Biochemist: The target is a phage associated protein, or possibly one domain of it: MTITHVYVVQSRETGDFLYPSDTGDVGHTPFINQAGFFFDRNEAIETALEEIGDNFIVFGFLTEM

The starting binder is an antibody Fv: VH: QVQLLQSGAELVRPGASVTLSCKASGYSFTRYKIHWVKQTPVRGLDWIGAFKAKDGERASNQKVKGRAILTADKSSSTAYMELRSLTSEDSAVYYCTRGGWPMSPAVWGTGTTVTVSS VL: DVLMTQTPLSLPVSLGGQASISCRSSQSLLDDNGIVDLEWYLQKPGQSPKLLIYKLLLRFSGVPDRFSGSGSGTDFTLKISRVETEDLGVYYCFQNLYDPGTFGGGTKLEIK

Predicted structure:
């Protein structure tokens, strides 16, 4: 188990979080416990810009993995 | 939904070349690398290379460098792999996959069987 | 190239039983962000491989919690509890931290 810095992305418009869906698409979920982890802040921002546009929040935090 | 549809089976002679196609749909094609993976019963899965259409970034397995040419057509969202100077060792099923977030090869193509026979 | 060594080659199990598959890498897969960059795939006959676990520990969407990954920077384990018929096939570990990306040789999970 390792304490790791991760990021999640939330749309400010919908309140939904991005997650990697089983169809291979970027999914949206209202539940933070289903949010997909990014391990690189720039990747989180780039993905948010592509999937949401400018109106997003990136949350960084530590979690046990 | 993300889909990768690959071209049909190929039967070719030693020394020839073949071009395999991988048509992508359901996502921003140029943003994600397309990886190519070879599968044989003996060696299992072997990564060949990757190409990202947005900026032309590419990488390839050194053992196939120069024989495998990776390209893409942005207008048709299609990735290509040309294999040159084929031998019986190149007989395999070849997959394309999409890399990047969400995760590296979460989406795999349908596979193309290449048979090299004299 | 990073060598990925899987054991066993074949793993017979009873339905409802537990399976444990090992993978070892010739180099540490710990990346610059402190994450072990190791993936597990399942391939059923006639199908393309499907992602089960990524970043050593994370289940891909739709993968049941009876699949779990664990390990260190070089020694990795996939555990499958309560094995079902849908779990049968060949399992591969994979790294793409170092070029070229490399797969393990595969472990066939089958009913005894």
């Amino acid at each position: 188990m390792t304490i790791t810095h991760v990021y999640v992305v939330q749309s400010r418009e919908t309140g939904d979080f991005l997650y990697p869906s089983d169809t291979g698409d970027v999914g949206h979920t209202p539940f933070i416990n289903q949010a997909g982890f990014f391990f690189d802040r720039n990747e989180a921002i780039e993905t948010a810009l592509e999937e949401i546009g400018d109106n997003f929040i990136v949350f960084g935090f530590l979690t046990e993995m | 939904q993300v889909q990768l549809l690959q071209s049909g089976a190929e039967l070719v002679r030693p020394g020839a070349s073949v071009t395999l196609s991988c048509k992508a749909s359901g996502y921003s094609f140029t943003r994600y690398k397309i990886h190519w993976v070879k599968q044989t019963p003996v060696r299992g899965l072997d990564w060949i290379g990757a190409f990202k259409a947005k900026d032309g970034e590419r990488a390839s397995n050194q053992k196939v460098k120069g024989r495998a040419i990776l390209t893409a057509d942005k207008s048709s969202s299609t990735a290509y792999m040309e294999l040159r100077s084929l031998t019986s060792e190149d007989s395999a099923v070849y997959y394309c996959t999409r890399g990047g977030w969400p995760m590296s090869p979460a989406v795999w193509g349908t596979g193309t069987t290449v048979t090299v026979s004299s | 190239d990073v060598l990925m060594t899987q054991t066993p080659l074949s793993l017979p199990v009873s339905l409802g039983g537990q399976a444990s598959i090992s993978c070892r890498s010739s180099q540490s897969l710990l990346d610059d962000n402190g994450i072990v960059d190791l993936e597990w795939y399942l391939q059923k006959p006639g199908q393309s491989p499907k992602l089960l676990i990524y970043k050593l520990l994370l289940r891909f969407s739709g993968v049941p919690d009876r699949f779990s990954g664990s390990g260190s920077g070089t020694d990795f384990t996939l555990k499958i509890s309560r094995v079902e018929t849908e779990d049968l096939g060949v399992y591969y570990c994979f790294q793409n931290l170092y070029d070229p990306g490399t797969f393990g040789g595969g472990t066939k999970l089958e009913i005894k």

Where do they meet?

Structural biologist: On the target, a hydrophobic patch around Leu18, Tyr19, Pro20, Val26 and Phe38 is flanked by Phe39, Met65 and acidic residues, including Asp22, Asp25 and the helical Glu50. CDR-H3 covers the patch, CDR-H1 reaches the helix, and CDR-L1 and CDR-L2 meet at Phe39. Binder residues carry VH or VL, numbered sequentially along each chain; the rest are the target's. All structures and binding outcomes here are computed, and none is confirmed by measurement.

Biochemist: Would predicted binding be better or worse after VH Trp101Gly with VL Ser61Asp?

Structural biologist: Worse, apparently, and no reliable pose emerges. VH Trp101, in CDR-H3, covers the patch, while VL Ser61, in CDR-L2, hydrogen-bonds to the Pro20 backbone. Glycine may loosen the loop, and aspartate brings negative charge near Asp22. Either could be responsible.

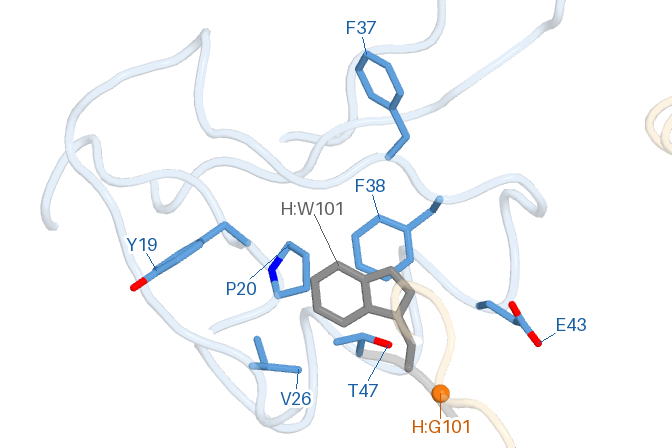
VH Trp101Gly near target Tyr19, Pro20 and Phe38, with the old side chain gray, the new orange and target residues blue. In every panel, a dashed line is a polar contact in that particular model; some don't hold up in repeat predictions, and the text doesn't count them.

Biochemist: Does VH Trp101Met with VL Ile35Val reduce predicted affinity?

Structural biologist: No, it raises it in the prediction, and this candidate becomes the baseline. The pose shifts: VH Met101 makes no lasting contact, and VH Met103 occupies the patch the tryptophan covered. VH Pro102 now lies against Phe38 and Glu43, and VH Arg31 trades its hydrogen bond to Thr47 for a salt bridge with Glu50. VL Val35, in CDR-L1, keeps Phe39 but loses Thr4. The gain plausibly comes from this reseating, though neither change is isolated.

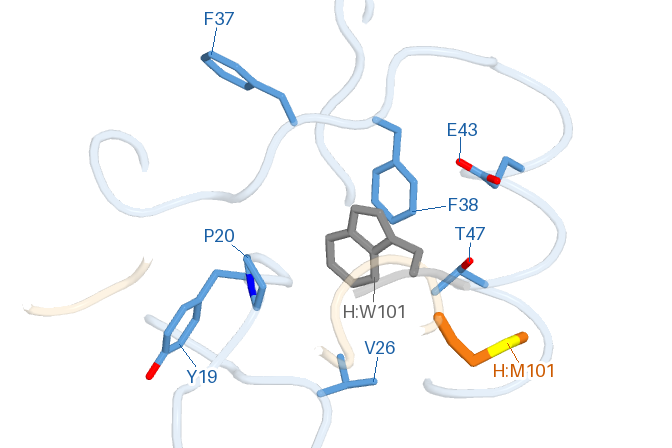
VH Trp101Met with target Tyr19, Pro20, Val26 and Phe38.

Biochemist: Would VH Pro102Ala with VL Leu57Ile hurt the modelled grip?

Structural biologist: Yes, it is predicted to weaken binding. Alanine keeps Phe38 but loses Glu43, and gives up proline's restraint on CDR-H3. VL Ile57, in CDR-L2, still meets Met65, although its different branching could also matter.

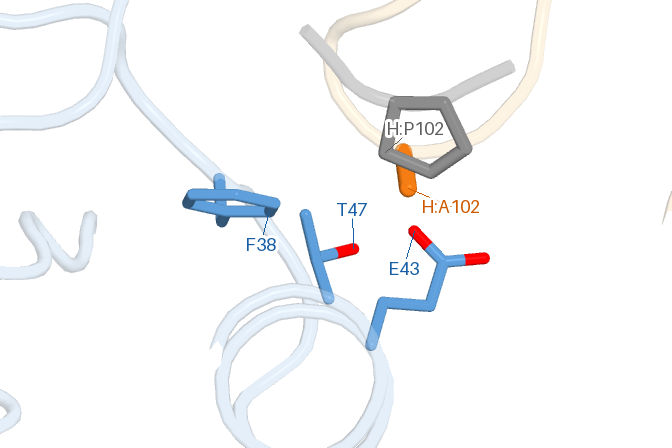
VH Pro102Ala with target Phe38, Glu43 and Thr47.

Biochemist: Your verdict on VH Met103Ile with VL Tyr98His: help, hindrance or neither?

Structural biologist: A predicted hindrance. Isoleucine touches the same patch residues as methionine, and VL position 98, in CDR-L3, has no stable contact either way. Elsewhere, VL Phe60 slips off Pro20 and Ser21. Perhaps a branched side chain fits less comfortably than flexible methionine, but the contacts don't settle it.

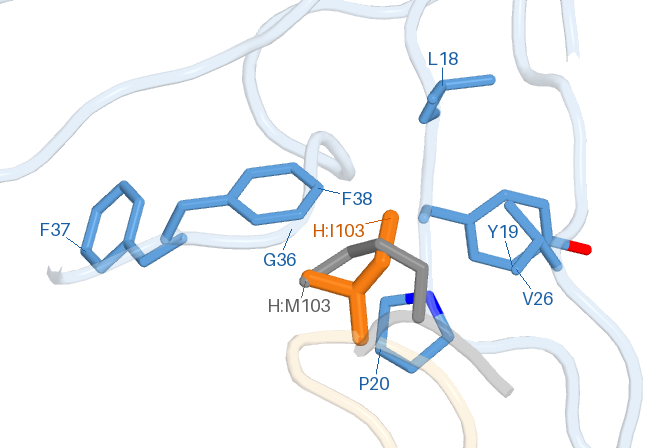
VH Met103Ile with target Leu18, Tyr19, Pro20, Val26 and Phe38.

Biochemist: Does VH Val107Ile with VL Leu57Asp raise, lower or preserve predicted binding?

Structural biologist: It lowers it sharply, leaving no dependable model. VH Val107, in CDR-H3, only grazes Gly24, whereas VL Leu57 rests against Met65. Putting a carboxylate against that hydrophobic side chain seems the likelier problem, though the extra bulk in VH may contribute.

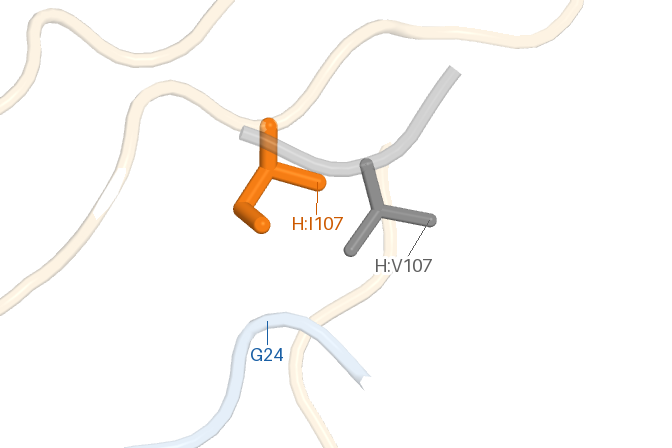
VH Val107Ile beside target Gly24.

Biochemist: Is the VH Gly26Asn, VH Ser104His candidate a stronger predicted binder than the baseline?

Structural biologist: No, about equivalent, so the baseline stays. VH position 26, in CDR-H1, just brushes Asp25 either way. In CDR-H3, histidine gives up serine's hydrogen bond to the Gly24 backbone, but leans on Val26 and hydrogen-bonds to Glu51. VL Ser61 also loses its bond to Pro20. The gains and losses may cancel.

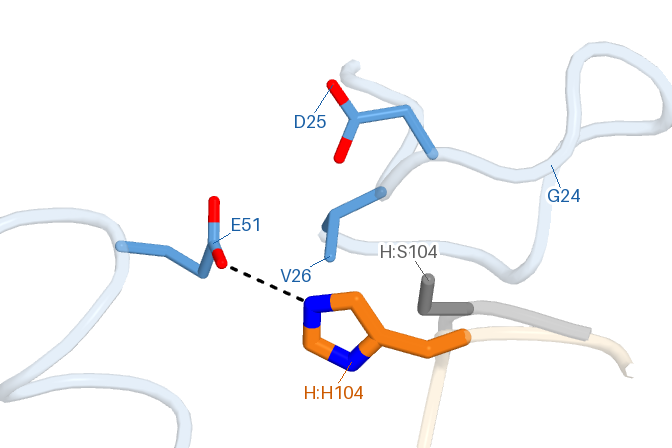
VH Ser104His with target Gly24, Asp25, Val26 and Glu51.

Biochemist: Better or worse predicted binding after VH Met103Ile with VH Ser104Ala?

Structural biologist: Worse. Isoleucine again covers the patch, but alanine has no hydroxyl to offer the Gly24 backbone and hardly reaches Val26. VL Phe60 also leaves Pro20, Ser21 and Asp22. Both candidates with VH Ile103 disturb that phenylalanine, hinting at a knock-on effect.

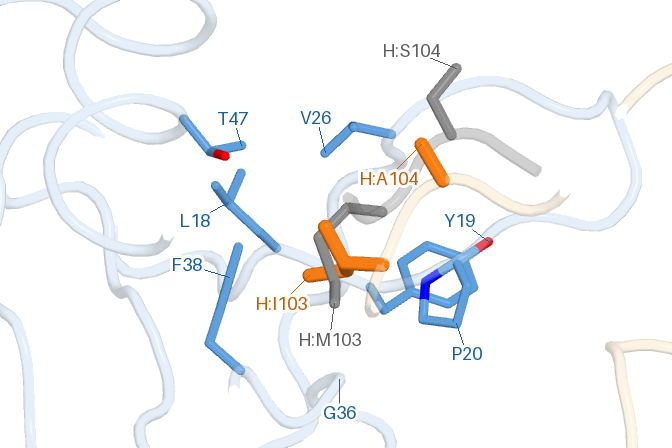
VH Met103Ile and VH Ser104Ala with target Tyr19, Pro20, Val26 and Phe38.

Biochemist: Does VL Leu57Trp with VL Phe60His reduce computed affinity?

Structural biologist: Yes, it reduces it. Both sit in CDR-L2. Tryptophan keeps Met65, but neighboring VL Leu58 loses it, possibly through crowding. The more polar histidine retains Asp22 while losing phenylalanine's contacts with Pro20 and Ser21. Either loss could matter.

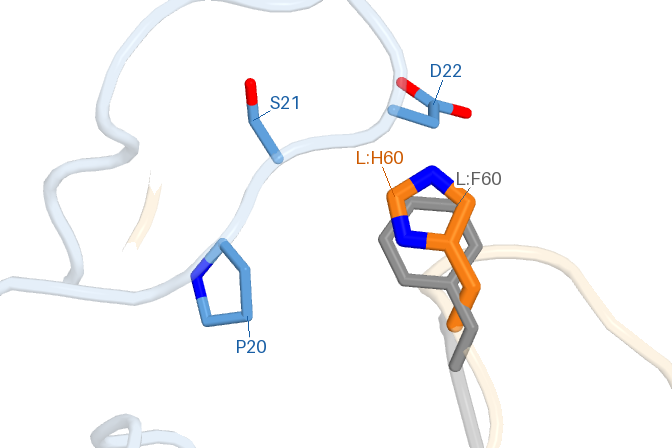
VL Phe60His with target Pro20, Ser21 and Asp22.

Biochemist: Would VH Gly26Asn with VH Ser104Phe hurt the predicted grip?

Structural biologist: Yes, severely, and the model finds no convincing pose. The same asparagine was tolerated alongside VH His104, which points to the phenylalanine. Its ring is larger and cannot hydrogen-bond to Gly24 as serine does, or to Glu51 as histidine does, so it probably suits this polar edge poorly.

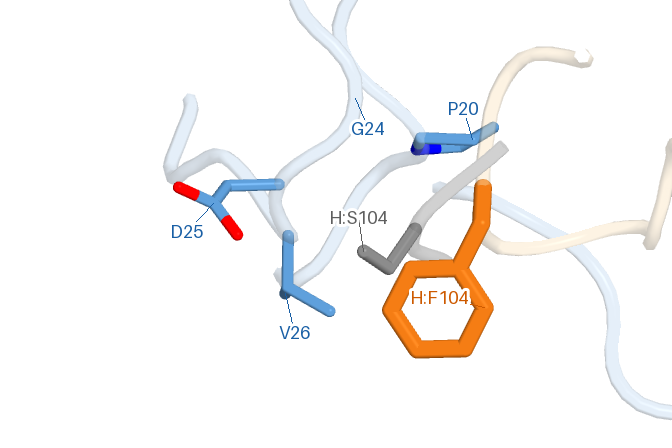
VH Ser104Phe with target Pro20, Gly24, Asp25 and Val26.

Biochemist: Is VH Ser104Lys with VL Leu58Lys a help, a hindrance or neither?

Structural biologist: A hindrance, by prediction. VH Lys104 exchanges the Gly24 hydrogen bond for salt bridges with Asp25, Glu50 and Glu51. But VL Lys58, in CDR-L2, keeps only Met65 where leucine also held Phe39, and VL Asn33 stops leaning on Phe39 too. Exposed salt bridges may not repay the lost hydrophobic contact.

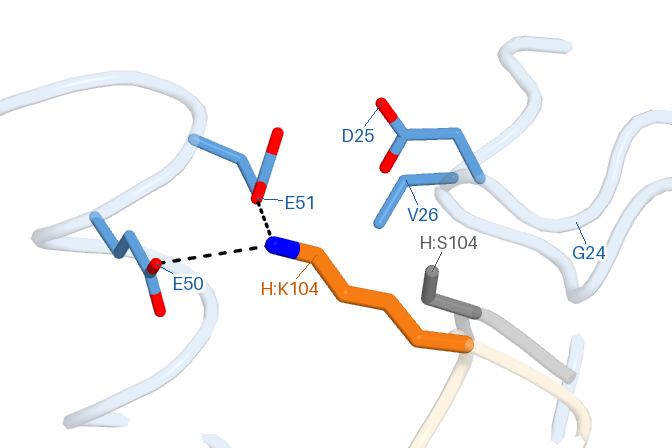
VH Ser104Lys with target Asp25, Glu50 and Glu51.

Biochemist: Does VH Met103Ile with VH Ser104Pro raise, lower or preserve modelled binding?

Structural biologist: It lowers it. The pose moves, leaving isoleucine with only Pro20 from the patch, while proline loses the Gly24 bond and holds nothing steadily. Since VH Ile103 covered the patch in the earlier candidates, proline probably reshapes the loop.

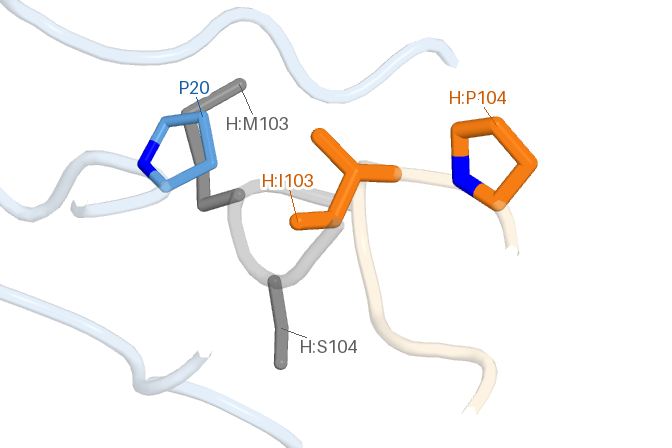
VH Met103Ile and VH Ser104Pro near target Pro20, with the old binder laid onto the new pose.

Biochemist: Is the VH Gly26Val, VL Phe60Lys candidate predicted to be stronger than the baseline?

Structural biologist: No, far weaker, with no trustworthy pose. Lysine replaces a ring lying along Pro20, Ser21 and Asp22, and its charge may be a poor substitute even beside an aspartate. Branched valine could also strain CDR-H1 where glycine skims Asp25.

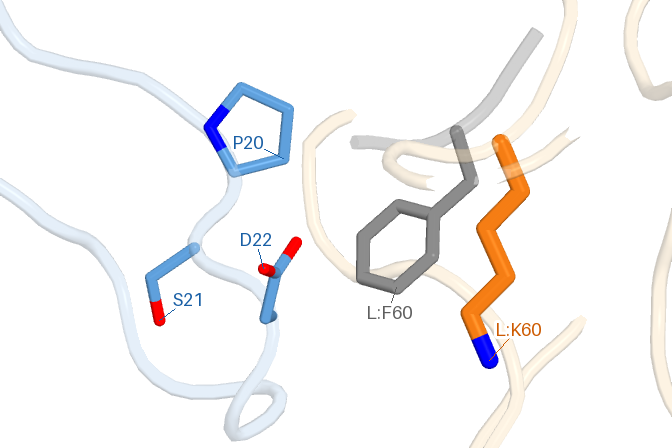
VL Phe60Lys with target Pro20, Ser21 and Asp22.

Biochemist: Would the model bind better or worse after VH Arg98Val with VL Ser61Asn?

Structural biologist: Much worse, apparently; it cannot place the binder with confidence. VH Arg98, at the base of CDR-H3, hydrogen-bonds to the Gly24 backbone, which valine's side chain cannot do. Asparagine may also be too long to copy serine's bond to Pro20. Their shares cannot be separated.

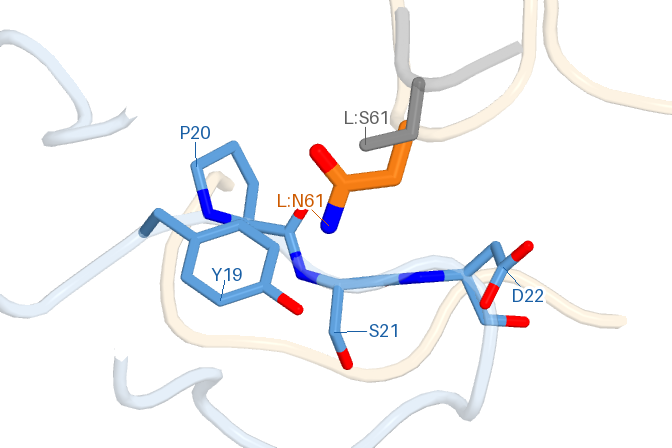
VL Ser61Asn near target Tyr19, Pro20, Ser21 and Asp22, with the variant laid onto the earlier design's pose.

Biochemist: Does VL Asn33Asp with VL Val35Tyr reduce predicted affinity?

Structural biologist: Yes, greatly, and the pose becomes uncertain. Both CDR-L1 residues touch Phe39, and the asparagine hydrogen-bonds to its backbone. Aspartate lacks a side-chain donor and adds charge near Asp40, while tyrosine may overfill valine's space.

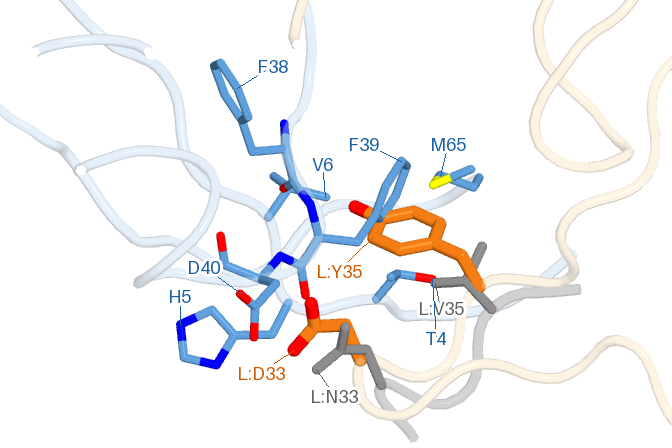
VL Asn33Asp and VL Val35Tyr near target Phe38, Phe39 and Asp40, with the variant laid onto the earlier design's pose.

Biochemist: Would VH Pro105Lys with VL Ser61Pro hurt the computed grip?

Structural biologist: Yes, binding is expected to weaken. VH Pro105, in CDR-H3, sits against Pro20, whereas lysine merely grazes Gly24. VL Pro61 touches Pro20, Ser21 and Asp22 but cannot donate serine's hydrogen bond, and VL Phe60 loses Pro20 and Ser21. Poorer coverage of Pro20 may be the cost.

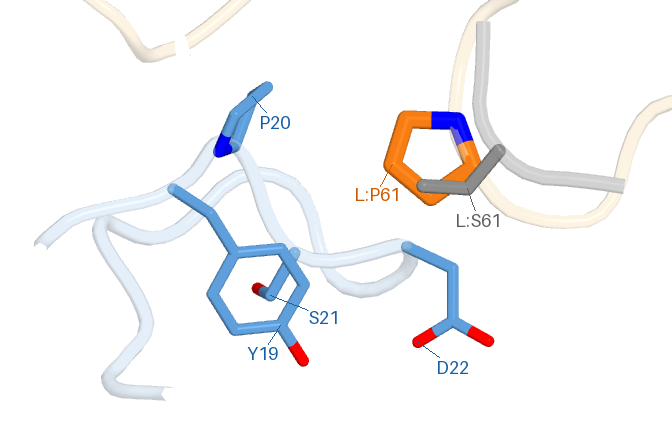
VL Ser61Pro with target Tyr19, Pro20, Ser21 and Asp22.

Biochemist: And your verdict on VH Pro102Ala with VL Lys55Thr?

Structural biologist: A large predicted hindrance, without a credible pose. VL Lys55, in CDR-L2, lies against Phe39, which short threonine may not reach. The same alanine did less harm alongside VL Leu57Ile, suggesting that losing the lysine adds to the damage.

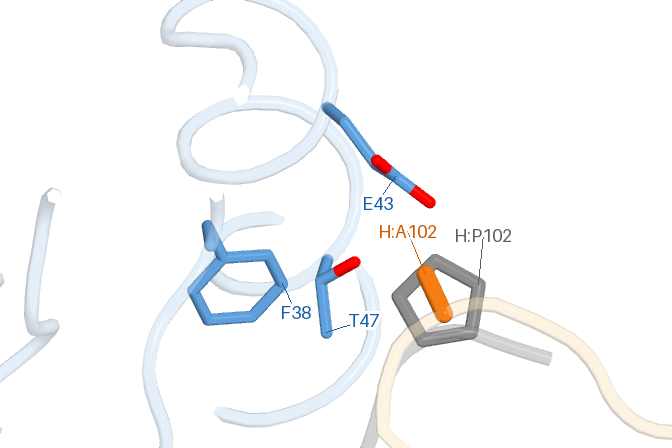
VH Pro102Ala with target Phe38, Glu43 and Thr47.

Biochemist: Does VH Tyr32Phe with VL Phe60Leu raise, lower or preserve predicted binding?

Structural biologist: It raises it greatly, making this the new baseline. VH Phe32, in CDR-H1, loses tyrosine's hydrogen bond to Glu50, and VL Leu60 keeps Pro20 and Asp22 but not Ser21. VH Ser104 and VL Ser61 lose their bonds to Gly24 and Pro20, though the latter now bonds to the Asp22 backbone. Meanwhile, VH Met103 adds Thr47, VH Pro105 adds Gly24, and framework VL Tyr54 reaches Pro20. A smaller hydrophobic residue may let the surfaces settle closer, but neither change can be credited alone.

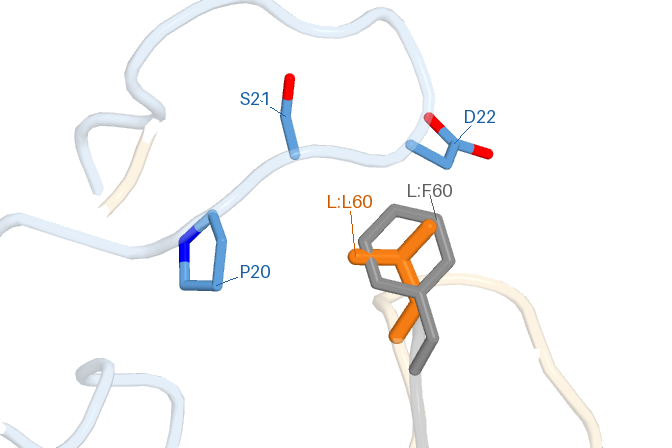
VL Phe60Leu with target Pro20, Ser21 and Asp22.

Biochemist: Which design is best overall?

Structural biologist: That one, with a confidently modelled interface and far better predicted binding than the start. It carries VH Tyr32Phe, VH Trp101Met, VL Ile35Val and VL Phe60Leu: VH: QVQLLQSGAELVRPGASVTLSCKASGYSFTRFKIHWVKQTPVRGLDWIGAFKAKDGERASNQKVKGRAILTADKSSSTAYMELRSLTSEDSAVYYCTRGGMPMSPAVWGTGTTVTVSS VL: DVLMTQTPLSLPVSLGGQASISCRSSQSLLDDNGVVDLEWYLQKPGQSPKLLIYKLLLRLSGVPDRFSGSGSGTDFTLKISRVETEDLGVYYCFQNLYDPGTFGGGTKLEIK

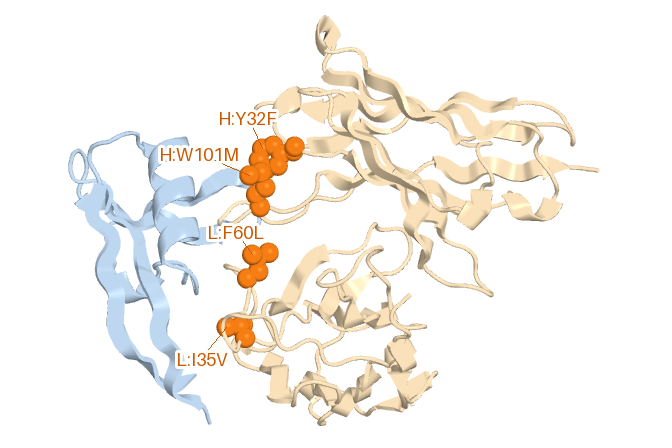
The whole final complex, with the target pale blue, the binder pale orange and side chains that differ from the start as orange spheres.

Biochemist: What does this target want from a binder?

Structural biologist: The predictions favor hydrophobic coverage of two areas. The patch around Tyr19, Pro20, Val26 and Phe38 takes flexible VH Met103, braced by VH Pro102 and VH Pro105, with VL Tyr54 and the moderately sized VL Leu60 at Pro20. Phe39 and Met65 take VL Val35, VL Leu57 and VL Leu58, with VL Asn33 and the long VL Lys55 alongside.

At the rim, they favor VH Arg31 pairing with Glu50, and VH Arg98 and the small VL Ser61 hydrogen-bonding to the target backbone. VH position 104 suits serine or histidine.

Because changes came in pairs, most warnings are tentative. The predictions disfavor phenylalanine at VH 104, isoleucine at VH 103, removing the CDR-H3 prolines, bulky replacements at VL 35 or VL 57, and charges at VL 57, VL 58 or VL 60. Although the site is acidic, no candidate with an added lysine improves predicted binding.